The target is large ribosomal subunit protein uL10 from Synechococcus sp.

Target sequence: MGRTLESKQQIVEELKQLLGEAEMALVLDYQGLSIKEMSDLRTRLQAANGVCKVTKNTLMRRAIDGDSAWSNLDSLLTGTNAFVLVKGDVGGAVKAVQAFQKDTKKSETKGGLFEGKLLSQDEIKAIGDLPSKEALMAQIAGAINAVATKVAVGINEVPSGLARALKQHAESGEG

Starting binder sequence: DEFLKDIFYAMYDTLEDNYSGKVISKEKIDKLYEKFKKIMEKNPDISFAELKEELEKLIEELQ

Here is the predicted structure of the unmutated complex.
Amino acid sequence: MGRTLESKQQIVEELKQLLGEAEMALVLDYQGLSIKEMSDLRTRLQAANGVCKVTKNTLMRRAIDGDSAWSNLDSLLTGTNAFVLVKGDVGGAVKAVQAFQKDTKKSETKGGLFEGKLLSQDEIKAIGDLPSKEALMAQIAGAINAVATKVAVGINEVPSGLARALKQHAESGEG
Amino acid sequence: DEFLKDIFYAMYDTLEDNYSGKVISKEKIDKLYEKFKKIMEKNPDISFAELKEELEKLIEELQ
Repeated sequence: MGRTLESKQQIVEELKQLLGEAEMALVLDYQGLSIKEMSDLRTRLQAANGVCKVTKNTLMRRAIDGDSAWSNLDSLLTGTNAFVLVKGDVGGAVKAVQAFQKDTKKSETKGGLFEGKLLSQDEIKAIGDLPSKEALMAQIAGAINAVATKVAVGINEVPSGLARALKQHAESGEG
Repeated sequence: DEFLKDIFYAMYDTLEDNYSGKVISKEKIDKLYEKFKKIMEKNPDISFAELKEELEKLIEELQ
């Protein structure tokens, strides 16, 4: 009966709404967990304004289809997944997941997405160590700036005579 | 309860993909959900991997 198509469309719309509010997603393997442990995780996430959703990958895939902010999540949509969707306190949510995983030792984070970018395990860990969302954004900007710095350093090395000329000019101006 | 239904249907839909040739009525699916809940009541520490295996056995029995 009618639970299939119409109810699946409602699930997809709910997922789209949650994704529209979320700033980060984490994808977890929950197969080794019990319902009691999963309820514990959900309780821990409430403090960080995170929600945990379990859905079939095909419904999540429909929810992210055509959404440039979330489309890269598609690469994580294999196997059995729980989705931690976070709207605000990304550091707190990561800390909650990490503490939960340390306590249970039965679940691993498969990956995450923040600001349209897939997160490595090291980046997820770093989010849990940061005091604010702004610190994470500075880290991403720092990676971009590191590339720009390499170009600037290369330019400066080639014209070392220019650097000496600028220093000499500044000294004569002071007199 | 709503969260538990989401888990059940995620598992059921995954198993249905691997299970060809038979149509299971909504009434039988609802009974599967009740059995799913009873398994967890009897074994509150059952993992979702083990629970999926039990659900697979129940679906095979309907065939």

All structures and binding effects described here are computed predictions rather than measurements.

## Design 1: F3K

The starting binder is the initial baseline. Its F3, in helix 1, packs against target I35, M38, R42 and V54, and F3K replaces it with lysine. The design is expected to be a much weaker binder and is dropped. No reliable pose emerges, probably because lysine removes a ring from a largely nonpolar patch and brings positive charge near R42.

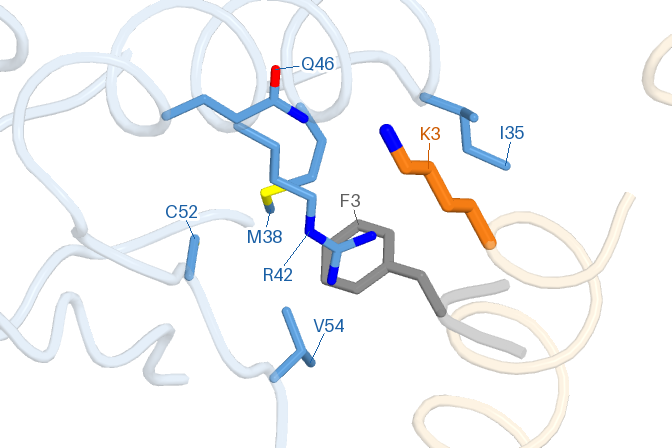
F3K with target I35, M38, R42 and V54, showing the old side chain in gray, the new one in orange and target residues in blue. These views use one predicted model apiece and draw its polar contacts as dashes; the text goes by what most predictions agree on, which may be fewer bonds.

## Design 2: S47N

S47N changes a binder loop residue that rests on target G32. Predicted binding is essentially unchanged, and the baseline stands. N47 keeps the G32 contact, which apparently does not require serine. Elsewhere, binder V23 comes to touch target M1.

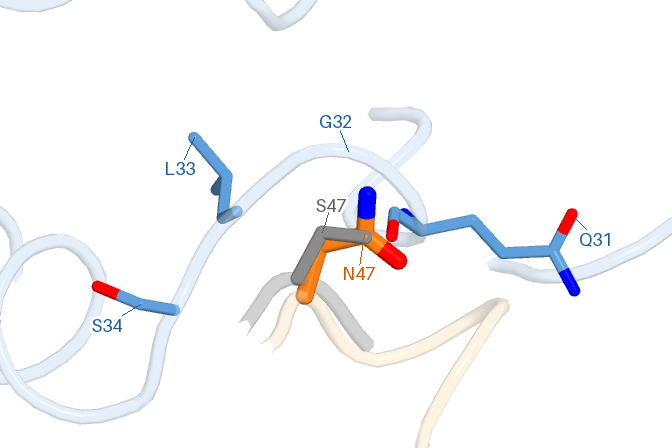
S47N beside target Q31, G32, L33 and S34.

## Design 3: D13E

D13E lengthens an acidic side chain in binder helix 1 that packs against target K56. The edit is predicted to boost binding, and this design becomes the baseline. E13 forms a salt bridge with target R3, while its backbone hydrogen-bonds to K56. The extra methylene probably lets the carboxylate reach the arginine.

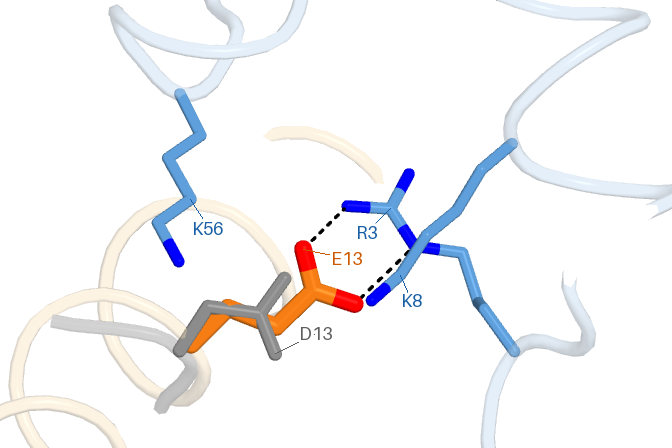
D13E with target R3, K8 and K56.

## Design 4: K5R and S47P

K5R alters a helix 1 position with no steady target contact, and S47P alters the binder loop over target G32. The design is level with the baseline by the score, so neither edit is kept. R5 only grazes target L5, and P47 still rests on G32. That contact appears indifferent to whether the side chain can form hydrogen bonds.

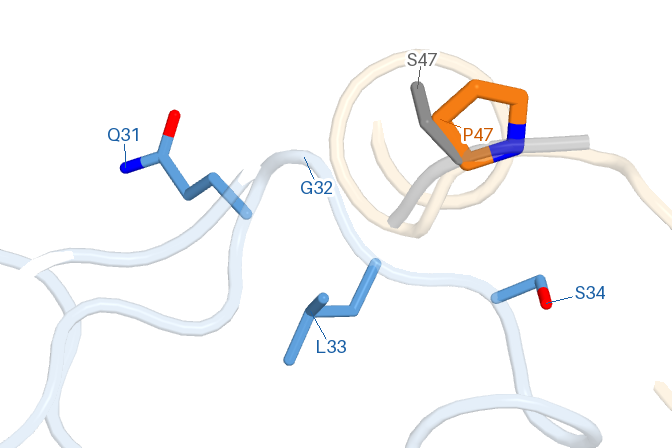
S47P beside target Q31, G32, L33 and S34.

## Design 5: L4V and A10V

Both edits lie in binder helix 1, where L4 packs against target I35 and A10 against target T55. The pair is superior by the score and joins D13E in the baseline. V4 retains I35, while V10 reaches V54 and K56 as well as T55. The backbone hydrogen bond from binder E13 to K56 is lost. A fuller fit at position 10 is a plausible source of the gain, although neither edit is tested alone.

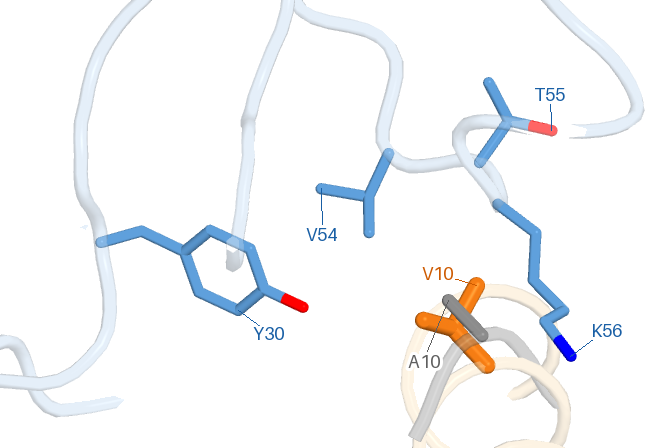
A10V with target Y30, V54, T55 and K56.

## Design 6: E16Q and F48R

E16Q changes a helix 1 residue that touches target M1 and hydrogen-bonds to the backbone of M1 and G2. F48R replaces a helix 3 ring that packs against target Y30, Q31, L33, S34, I35 and M38, at a position whose backbone pairs with that of Q31 and L33.

Together the edits are predicted to diminish binding sharply, and both are dropped. The complex has no dependable pose. F48R is the likelier cause, since it puts a charge where an aromatic ring was extensively packed, whereas glutamine can still form hydrogen bonds.

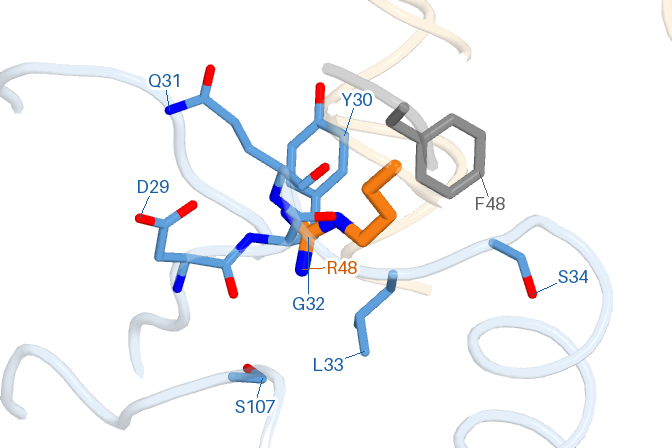
F48R laid onto the baseline pose, with target Y30, Q31, G32, L33 and S34.

## Design 7: Y9W and E16L

In binder helix 1, Y9W enlarges a ring lying against target G2 and R3, and E16L removes the carboxylate that bonds to the backbone of target M1 and G2. Predicted binding hardly moves, leaving the baseline in place. W9 packs on R3, and L16 has no steady contact. Unless the edits offset each other, the E16 hydrogen bonds contribute little, perhaps because the target's N-terminus is flexible.

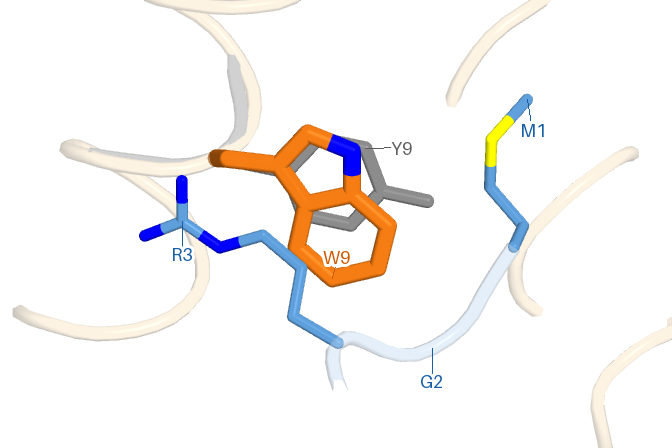
Y9W with target M1, G2 and R3.

## Design 8: V4F and V10F

Phenylalanine replaces two valines in binder helix 1: V4, against target I35, and V10, against target V54, T55 and K56. This design is far inferior by the score and is discarded.

F10 adds a contact with target Y30, but F4 only brushes I35, and the binder shifts. Binder F3 gains target S39 and loses V54, Y9 leaves R3, and the E13 salt bridge with R3 breaks. Binder E2 and D6 also approach the like charge of target E14. One or both rings are probably too bulky for the helix to stay seated.

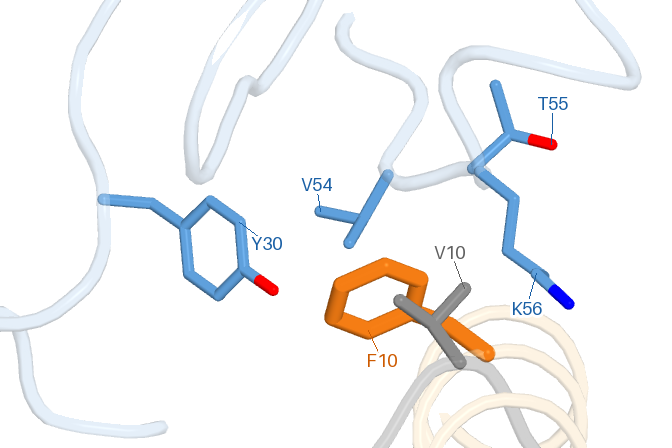
V10F with target Y30, V54, T55 and K56.

## Design 9: V10K

V10K puts lysine at the binder position that packs against target V54, T55 and K56. A much weaker binder is expected, so valine stays. The modelling finds no convincing pose. A long, charged side chain is probably hard to accommodate in this close-packed site, particularly next to the positive K56.

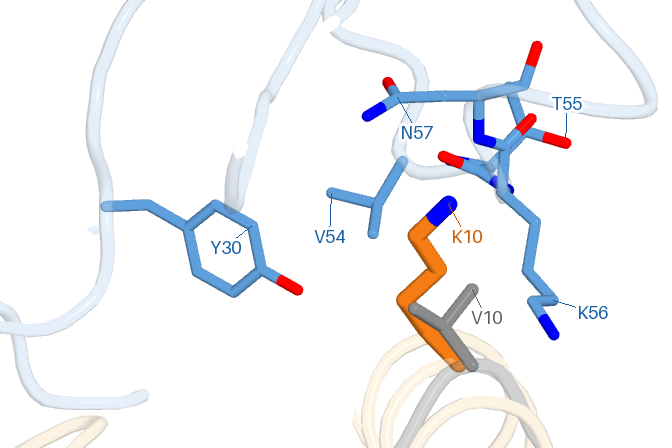
V10K laid onto the baseline pose, with target Y30, V54, T55, K56 and N57.

## Design 10: D1E and I46F

D1E changes the binder's first residue, which has no steady target contact. I46F changes a loop residue in marginal contact with target L33, S34 and I35. The pair is predicted to diminish binding and is not carried forward. E1 remains free of the target and F46 makes the same faint contacts, so the interface does not explain the decline.

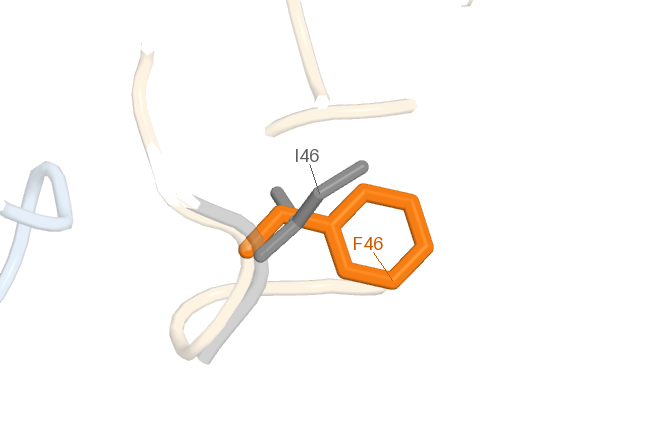
I46F, with no target residue close enough to be drawn.

## Design 11: D1S and A49R

D1S removes the charge from the binder's first side chain, which makes no steady contact. A49R changes a helix 3 residue that packs against target Q31 and shares a backbone hydrogen bond with it. The result is expected to be a stronger binder, and both edits enter the baseline.

S1 stays clear of the target, and R49 keeps the same interactions with Q31. The contacts therefore do not account for the gain. Both edits make the binder less negative, but neither that effect nor either edit is isolated.

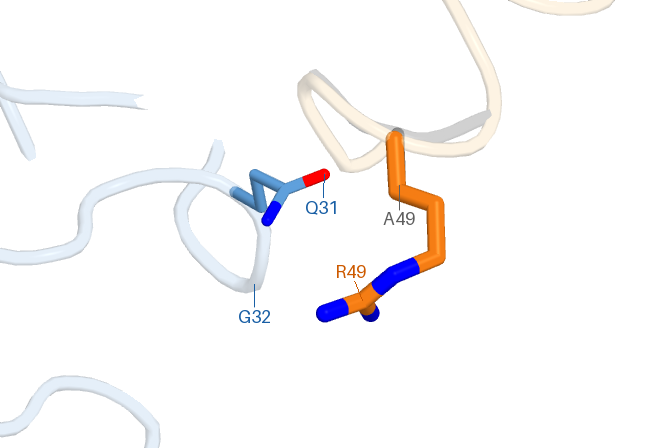
A49R with target Q31 and G32.

## Design 12: K5E and E50D

K5E reverses a charge in binder helix 1, and E50D shortens an acidic side chain in helix 3. Neither original residue contacts the target steadily. The design is comparable to the baseline by the score and is set aside. The new residues also stay out of the interface, which probably explains the tolerance. Binder E2 moves near the like charge of target E14 without an evident net cost.

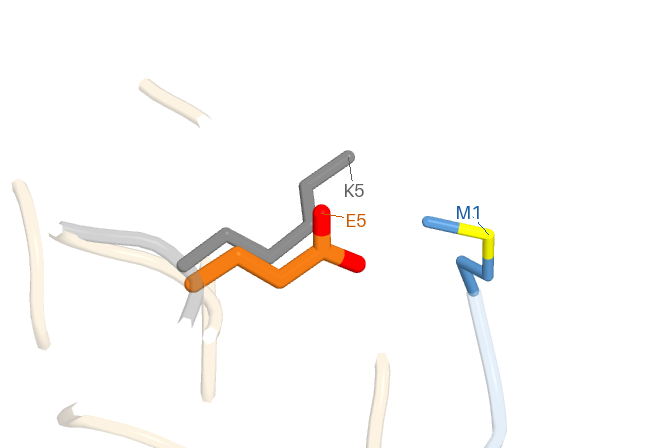
K5E with target M1.

## Design 13: Y9W and K26P

Y9W, at the binder position that packs against target R3, is now combined with K26P, at a helix 2 position with no steady contact. No appreciable change in binding is predicted, and neither edit is retained. W9 touches G2 as well as R3, while P26 stays off the target. Proline can disrupt helices, but this position near the start of one seems to accept it.

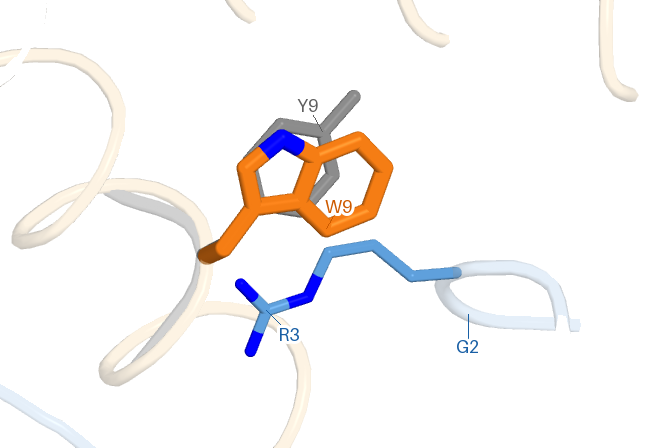
Y9W with target G2 and R3.

## Design 14: Y9W and F36Y

Y9W again replaces the binder tyrosine against target R3, and F36Y adds a hydroxyl to a helix 2 residue with no steady target contact. The design is expected to bind about as well as the baseline, which is kept. W9 now packs on M1 instead of R3, and Y36 gains no partner. The tryptophan's varying contacts suggest that the target's N-terminus offers it no defined pocket.

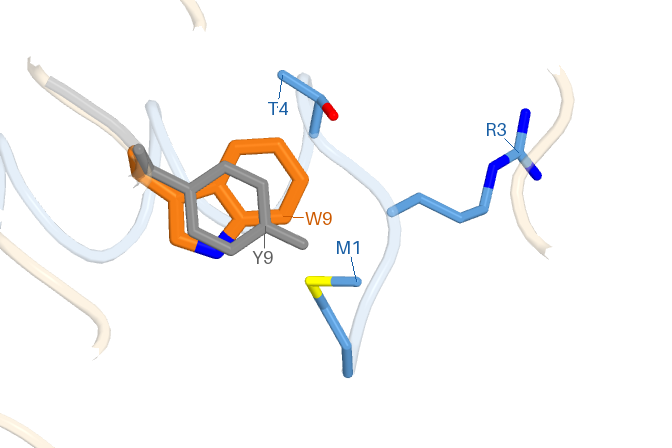
Y9W with target M1, R3 and T4.

## Design 15: Y12F and E16W

In binder helix 1, Y12F removes the hydroxyl from a residue touching target G2. E16W replaces the glutamate that packs against target M1 and bonds to its backbone. By the score the design is on a par with the baseline, and it is not adopted. Neither F12 nor W16 holds a steady contact, further suggesting that interactions with the target's first two residues are dispensable.

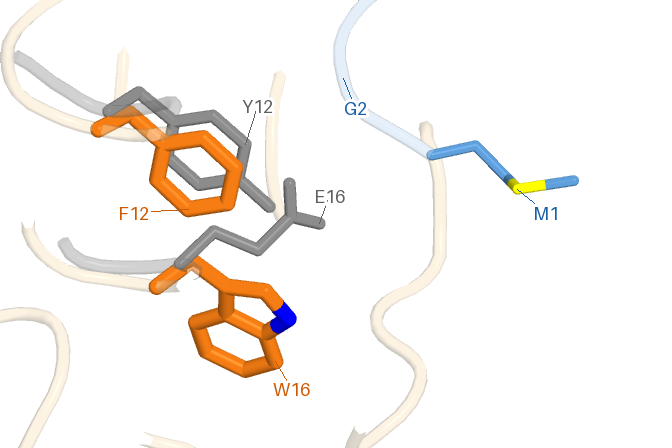
E16W and Y12F with target M1 and G2.

## Design 16: E13F

In the current baseline, binder E13 forms a salt bridge with target R3, hydrogen-bonds to the R3 backbone and packs against K56. E13F replaces it with an uncharged ring. The edit is predicted to diminish binding, so glutamate remains.

F13 packs against target R3 and K8, and its backbone hydrogen-bonds to K56. Meanwhile, binder I7 loses target V54 and binder V10 loses K56. The ring's packing apparently cannot make up for the lost charge pairing and the looser contacts along the helix.

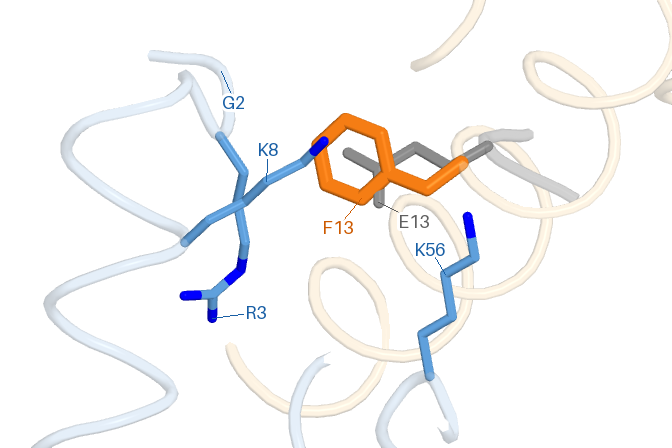
E13F with target G2, R3, K8 and K56.

## Design 17: I7L and E16Q

I7L changes the branching of a helix 1 residue that packs against target V54. E16Q neutralizes the binder residue bonded to the backbone of target M1. Predicted binding stays about the same, as does the baseline. L7 packs against target Y30 instead, Q16 only skims M1, and binder V10 loses K56. One nonpolar contact may be substituting for another at position 7. The tolerance of E16Q here also points to F48R as the main problem in design 6.

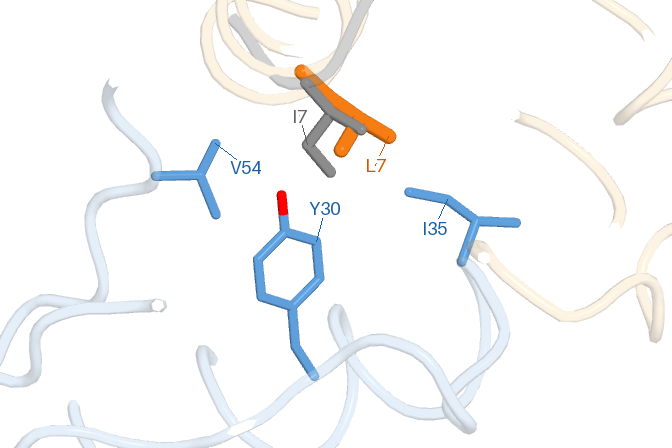
I7L with target Y30, I35 and V54.

## Design 18: D17L and I29E

D17L removes a helix 1 salt bridge with target K56, and I29E places an acid at a helix 2 position that lightly touches target M1. The design is neither superior nor inferior by the score, and the edits are left out.

L17 has no steady contact, while E29 hydrogen-bonds to the backbone of target M1 and G2. Binder E13 switches its salt bridge from R3 to K56, and binder D6 pairs with R3. Both basic target residues thus keep an acidic partner, which may offset the loss of D17.

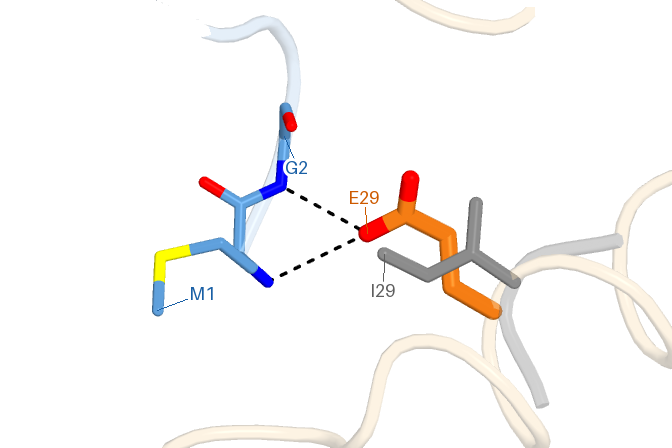
I29E with target M1 and G2.

## Final design

The best design overall is design 11, which carries D1S, L4V, A10V, D13E and A49R. It is far superior to the starting binder by the score, and its interface is predicted with confidence.

Final binder sequence: SEFVKDIFYVMYETLEDNYSGKVISKEKIDKLYEKFKKIMEKNPDISFRELKEELEKLIEELQ

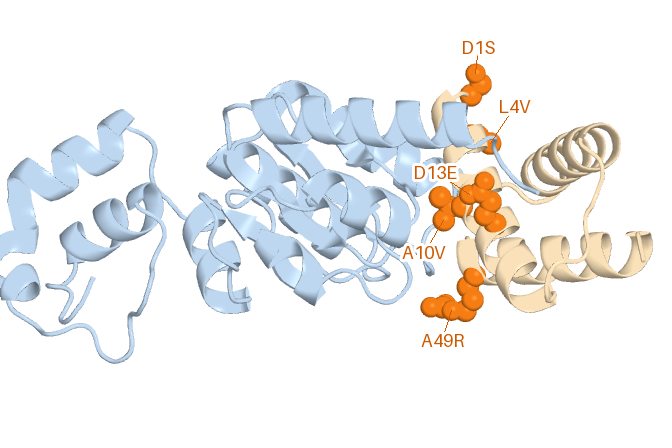
The whole final complex, with the target in pale blue, the binder in pale orange and side chains that differ from the start as orange spheres.

## What the predictions favor

The predictions favor two aromatic anchors on the binder: F3, against target I35, M38, R42 and V54, and F48, against target Y30, Q31, L33, S34, I35 and M38. The backbone at binder positions 48 and 49 also bonds to the target's Q31–L33 loop. Between the anchors and the polar end of the interface, aliphatic residues suit helix 1: valine at 4 against I35, isoleucine or leucine at 7, and valine at 10 against V54, T55 and K56.

The target's basic residues call for acidic partners. Glutamate at binder position 13 reaches R3 and is preferred to aspartate or phenylalanine. In the final design, binder D6 pairs with K53 and D17 with K56, although such pairings can rearrange. S1 and R49 are favored as a pair, for reasons the contacts leave unexplained. Binder positions 5, 9, 12, 16 and 47 tolerate the substitutions tried, with no predicted gain.

The changes to avoid are lysine at position 3 or 10, phenylalanine at both 4 and 10, and very probably arginine at 48. Phenylalanine at 13 and the combination of D1E with I46F carry smaller predicted penalties.